Engineer: The target is a carrier domain-containing protein from Marinobacterium, or possibly one domain of it: MNETAKNSEQILAILKRELGNIAPEADLDALEPSLDVREELDIDSFDFVRYIAAVCETLETDVPEQDYIEFSTLERAQRYLLR

The starting design is a 69-residue minibinder: SNPRDWTEEELLAALKYIFGLIRYYKRLEAEVEGDEDKEEIRRIIEELKEINRFRRNIYKEKLAEKRAQ

How does it sit?

Analyst: The structures and outcomes here are a model's predictions, plausible but unconfirmed by experiment. Two binder helices cover the target's Ile22 to Ala26 and Glu39 to Asp42, a largely acidic surface. The first helix surrounds target Glu25 with Leu15, Lys16 and Phe19. From the second, Arg56 reaches both target stretches.

Engineer: The first step puts proline in place of the binder's Lys60 and isoleucine in place of Leu63. What happens?

Analyst: Lys60 lies against target Ile22 and hydrogen-bonds to its backbone, while Leu63 makes no lasting contact. Predicted binding is reduced. Neither new residue engages the target, and proline probably distorts the helix too.

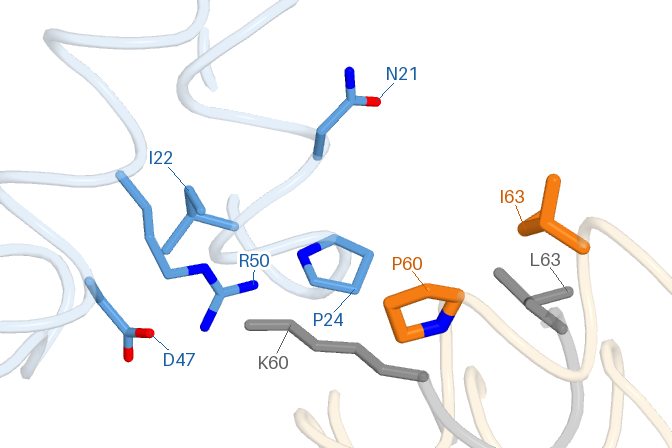
Proline in place of Lys60 and isoleucine in place of Leu63, with old side chains gray, new ones orange and target residues, including Ile22 and Pro24, blue. Dashes in these pictures mark polar contacts in a single prediction; the text counts only contacts that most of the models share.

Engineer: What about tyrosine in place of Arg53 and leucine in place of Arg56?

Analyst: Arg53 forms a salt bridge with target Asp42. Arg56 forms one with Glu25, touches Ala23 and Pro24, and hydrogen-bonds to the backbone of Leu41 and Asp42. The pair is predicted to be very damaging. Tyrosine finds no partner and leucine reaches only Pro24, so the lost polar network is the likely cause.

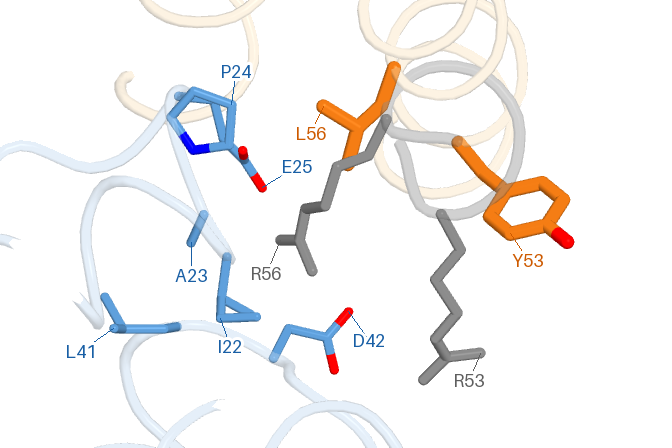
Tyrosine in place of Arg53 and leucine in place of Arg56, near target Glu25 and Asp42.

Engineer: And alanine in place of Lys49, with phenylalanine in place of Arg56?

Analyst: Lys49 rests on target Asp42, whose backbone Arg56 holds. This variant is far less likely to bind, by the model, and cannot be placed reliably. Presumably a ring cannot replace arginine's charge and hydrogen bonds.

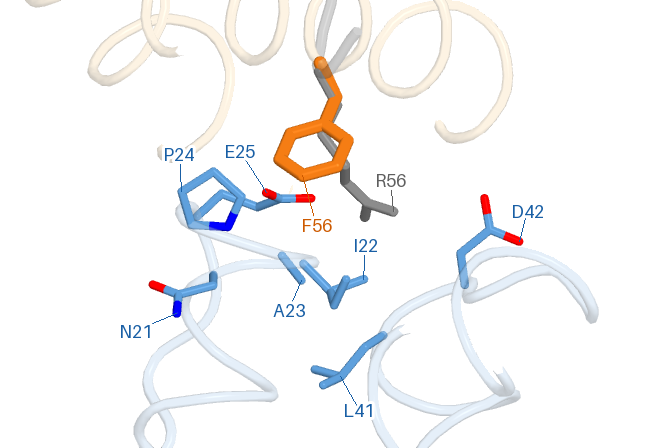
Phenylalanine in place of Arg56, overlaid on the earlier pose near target Glu25 and Leu41.

Engineer: Lysine in place of both Leu15 and Arg53?

Analyst: They contact target Glu25 and Asp42, respectively. Predicted binding is greatly reduced. No dependable arrangement emerges, which suggests that positive charge near these acids is not sufficient.

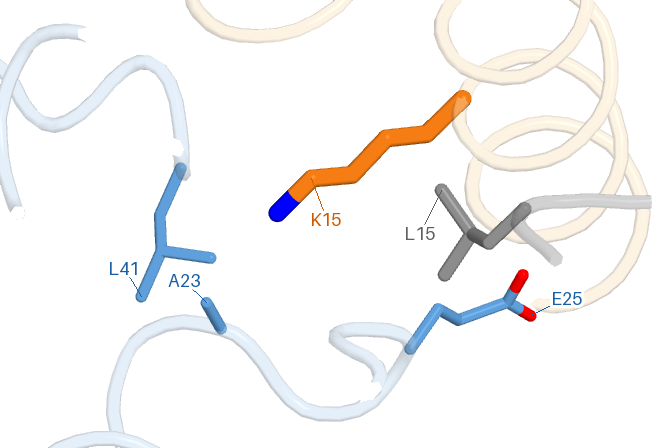
Lysine in place of Leu15, near target Glu25 and Leu41.

Engineer: Glycine in place of Glu47 and phenylalanine in place of Lys49?

Analyst: Glu47 has no regular partner, and Lys49 leans on target Asp42. This is predicted to be advantageous and becomes the baseline. Phe49 also leans on Asp42, perhaps with a broader surface, while Gly47 stays out of contact. The contacts don't settle which matters.

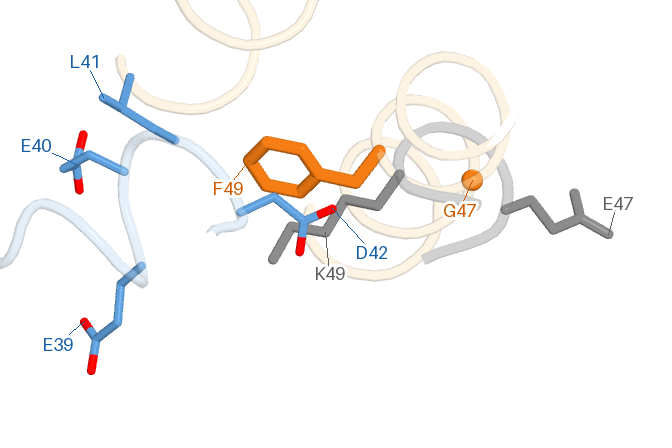
Glycine in place of Glu47 and phenylalanine in place of Lys49, with target Glu39 to Asp42.

Engineer: Methionine in place of Leu15 and tyrosine in place of Phe19?

Analyst: Both old residues touch target Glu25, and Phe19 also meets Ala26 and Leu41. The result is a better predicted binder, so both substitutions carry forward. Those contacts persist and Tyr19 adds Asp27. Its hydroxyl may suit that polar edge, though methionine could contribute.

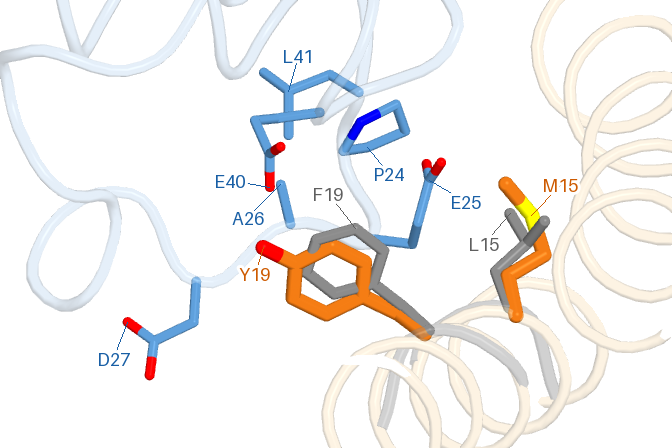
Methionine in place of Leu15 and tyrosine in place of Phe19, near target Glu25 to Asp27.

Engineer: Leucine in place of Arg23, arginine in place of Lys26 and asparagine in place of Arg56?

Analyst: In the baseline, Arg23 and Lys26 pair with target Glu40, and Arg56 still spans both stretches. The combination is expected to hurt badly. Arg26 holds Glu40, but Leu23 only grazes Asp27 and Ala30, and Asn56 hardly reaches Ile22. Asparagine is probably too short to span the site.

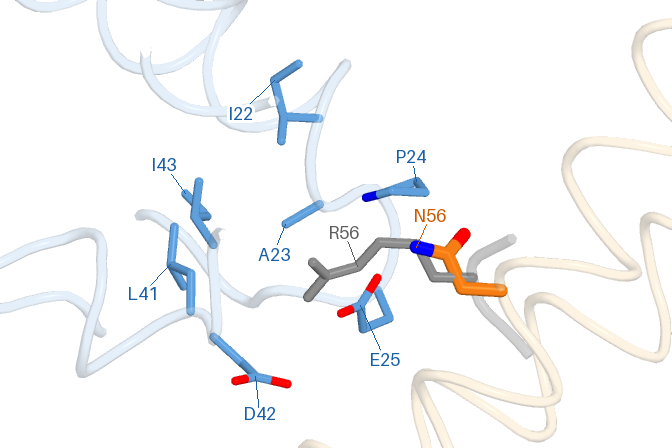
Asparagine in place of Arg56, near target Ile22, Glu25 and Asp42.

Engineer: Glutamine in place of Met15 and tyrosine in place of Arg53?

Analyst: Met15 sits against target Glu25, and Arg53 pairs with Asp42. This is a much poorer predicted binder. Gln15 keeps its contact and Tyr53 hydrogen-bonds to Asp44, but the salt bridge is gone. That loss, or the added polarity at 15, may be responsible.

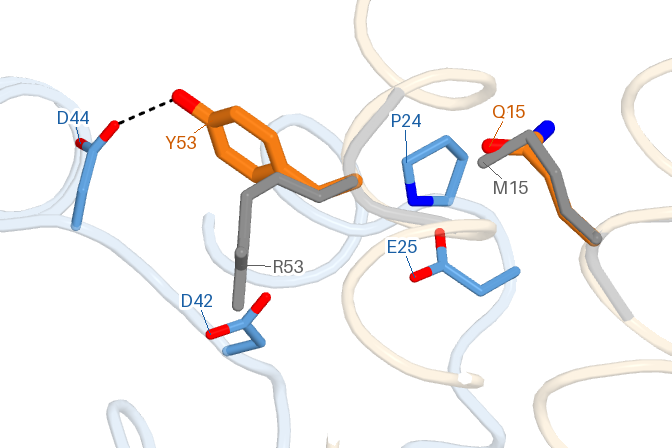
Glutamine in place of Met15 and tyrosine in place of Arg53, near target Glu25, Asp42 and Asp44.

Engineer: Methionine in place of Leu12, glutamate in place of Arg56 and arginine in place of Lys60?

Analyst: Leu12 touches target Pro24, Arg56 pairs with Glu25, and Lys60 contacts Ile22 and now Asp47. Predicted binding is sharply reduced, leaving no trustworthy placement. The target's Glu25 and Asp42 would likely repel Glu56.

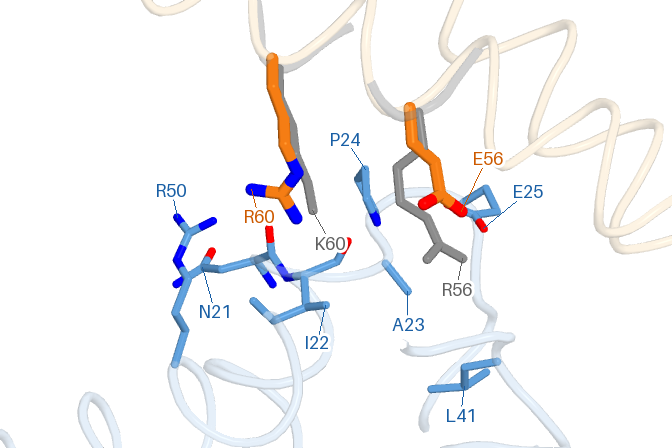
Glutamate in place of Arg56 and arginine in place of Lys60, overlaid on the earlier pose near target Ile22 and Glu25.

Engineer: Valine in place of Arg23 and tyrosine in place of Arg56?

Analyst: Those arginines form salt bridges with target Glu40 and Glu25, respectively. The step is predicted to be severely damaging. The binder's position becomes uncertain, plausibly because both acids lose a partner.

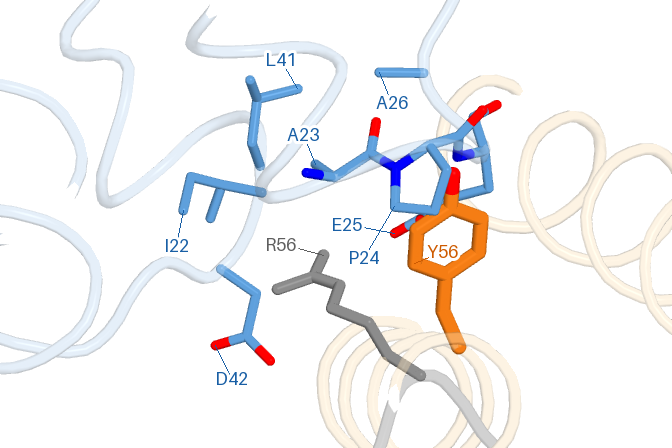
Tyrosine in place of Arg56, overlaid on the earlier pose near target Glu25 and Asp42.

Engineer: Phenylalanine in place of Tyr19 and leucine in place of Arg56?

Analyst: Tyr19 covers target Glu25 to Asp27 and Leu41, while Arg56 links Glu25 to the Leu41 and Asp42 backbone. By the model, binding is much less likely. Phe19 loses Asp27, and Leu56 meets only Pro24. Since phenylalanine served in the starting design, leucine is the likelier culprit.

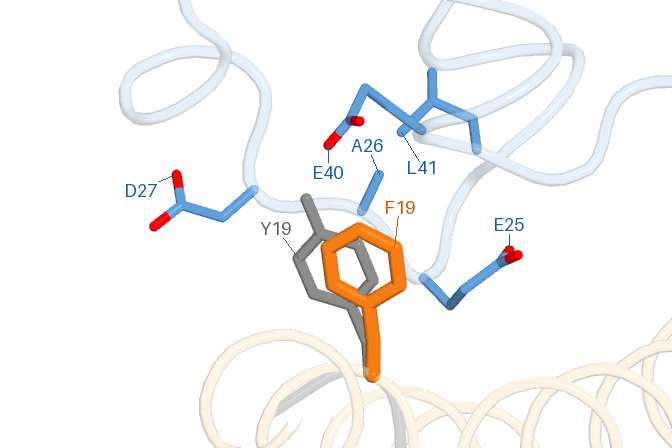
Phenylalanine in place of Tyr19, near target Glu25, Asp27 and Leu41.

Engineer: Valine in place of Ile18 and arginine in place of Phe49?

Analyst: Ile18 makes no consistent contact, and Phe49 rests on target Asp42. Predicted binding is essentially unchanged, so the baseline stays. Val18 remains unengaged, while Arg49 keeps Asp42 and adds a salt bridge and backbone hydrogen bond with Glu39. These may only repay the cost of shedding water.

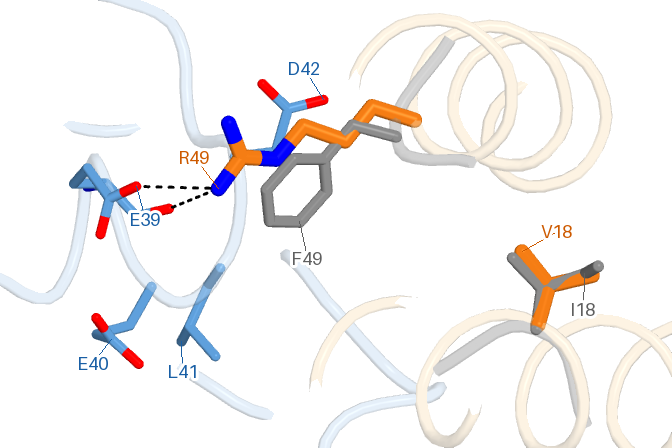
Valine in place of Ile18 and arginine in place of Phe49, with target Glu39 and Asp42.

Engineer: Threonine in place of the binder's own Ile22, tyrosine in place of Arg55 and phenylalanine in place of Lys60?

Analyst: Only Lys60 steadily contacts the target, at Ile22 and Asp47. Predicted binding is improved, making this the baseline. Phe60 gives up lysine's polar bonds and lies on target Ile22 and Pro24, a nonpolar patch that probably suits it. Elsewhere, binder Met15 gains Pro24 and Arg23 gains the Glu40 backbone. Thr22 and Tyr55 have no stable target partners but could help indirectly.

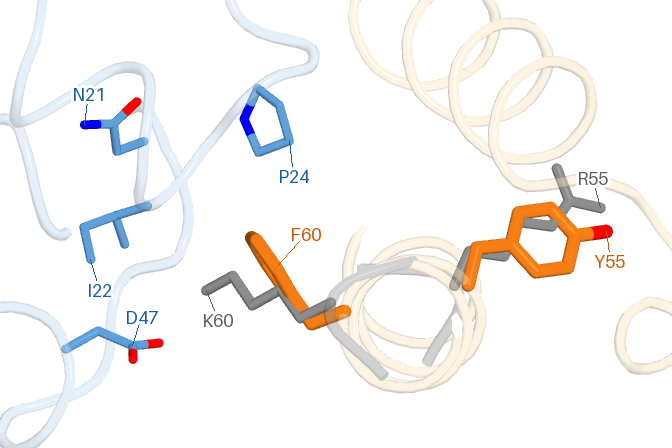
Phenylalanine in place of Lys60 and tyrosine in place of Arg55, with target Ile22 and Pro24.

Engineer: Glutamate in place of Lys26, leucine in place of Arg56 and phenylalanine in place of Tyr59?

Analyst: Lys26 and Arg56 pair with target Glu40 and Glu25, and Tyr59 touches Pro24. This is expected to hurt greatly. No credible complex emerges, likely because the arginine's network is lost and an acid would face Glu40.

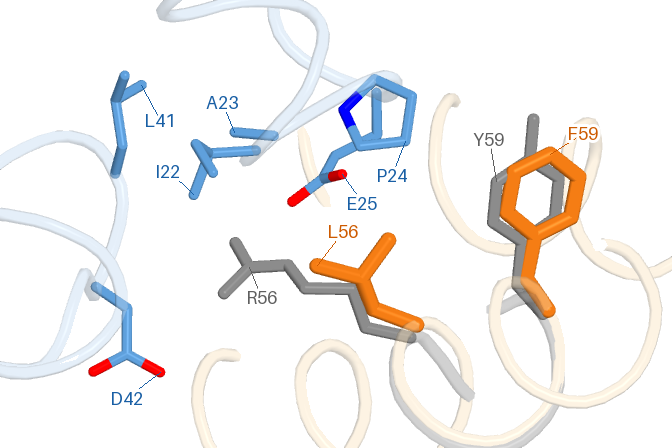
Leucine in place of Arg56 and phenylalanine in place of Tyr59, overlaid on the earlier pose near target Pro24 and Glu25.

Engineer: Lysine in place of both Tyr19 and Phe60?

Analyst: Tyr19 lies across target Glu25 to Asp27 and Leu41, and Phe60 across Ile22 and Pro24. The variant is a far poorer predicted binder. Lys19 merely brushes Glu25, Lys60 regains the Ile22 backbone, and binder Arg23 releases Glu40. Earlier baselines had Lys60, so losing the ring at 19 probably costs more.

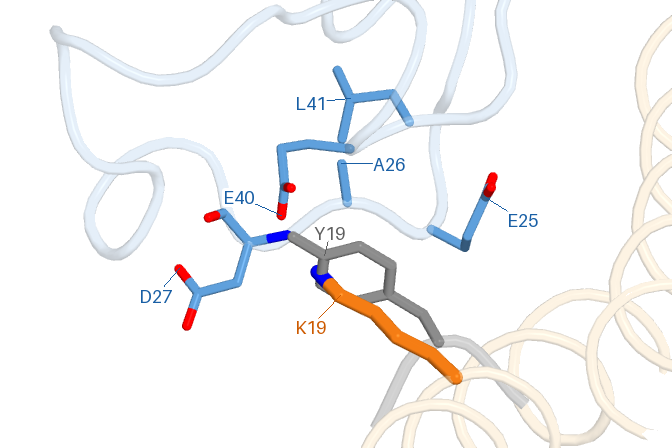
Lysine in place of Tyr19, near target Glu25, Glu40 and Leu41.

Engineer: Tryptophan in place of Tyr59 and serine in place of Phe60?

Analyst: Both rings touch target Pro24, and Phe60 also covers Ile22. The pair is predicted to be damaging. Trp59 keeps Pro24, while Ser60 hydrogen-bonds to target Arg50, apparently too little to replace the nonpolar contact.

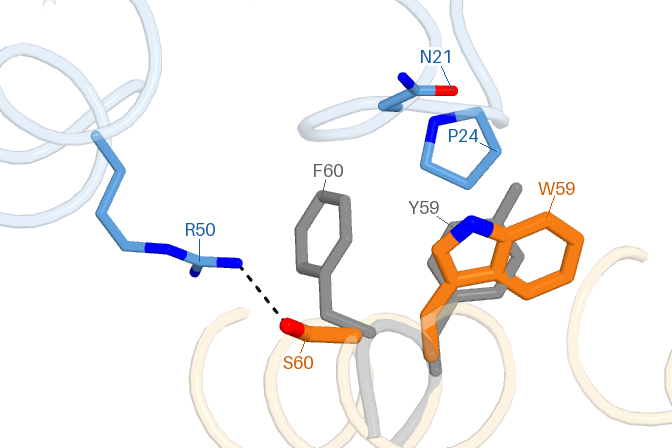
Tryptophan in place of Tyr59 and serine in place of Phe60, near target Pro24 and Arg50, with the old binder overlaid on the new pose.

Engineer: Which design comes out best?

Analyst: The one carrying Met15, Tyr19, Thr22, Gly47, Phe49, Tyr55 and Phe60. It has a confidently modelled interface and is a far better predicted binder than the start: SNPRDWTEEELLAAMKYIYGLTRYYKRLEAEVEGDEDKEEIRRIIEGLFEINRFYRNIYFEKLAEKRAQ

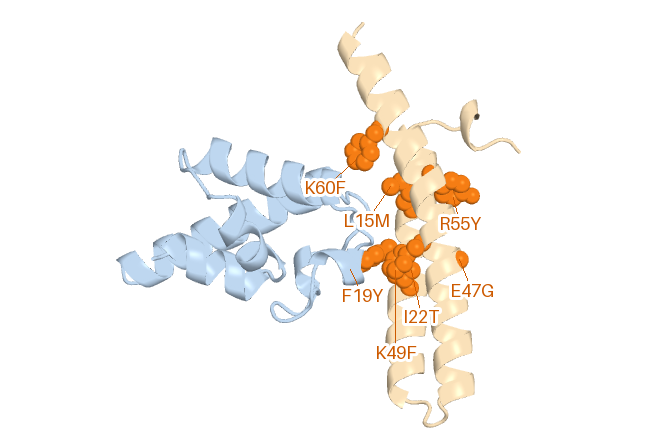
The final complex, with the target pale blue, the binder pale orange and side chains that differ from the start as orange spheres.

Engineer: What does this target want from a binder?

Analyst: The predictions favor arginine at 56, joining target Glu25 to the Leu41 and Asp42 backbone, and at 53, pairing with Asp42. Every variant replacing either fares much worse, although neither is changed alone. Binder Arg23 and Lys26 supply positive charge for Glu40.

Around these, they favor nonpolar side chains at 12 and 15 against target Pro24 and Glu25, tyrosine at 19 across that loop and Leu41, and aromatic rings at 59 and 60 over the Ile22 and Pro24 patch. Position 49 accepts phenylalanine or arginine. They disfavor acids facing the target's acids, lysine or glutamine at 15, lysine at 19, and proline or serine at 60, all judged from combined substitutions.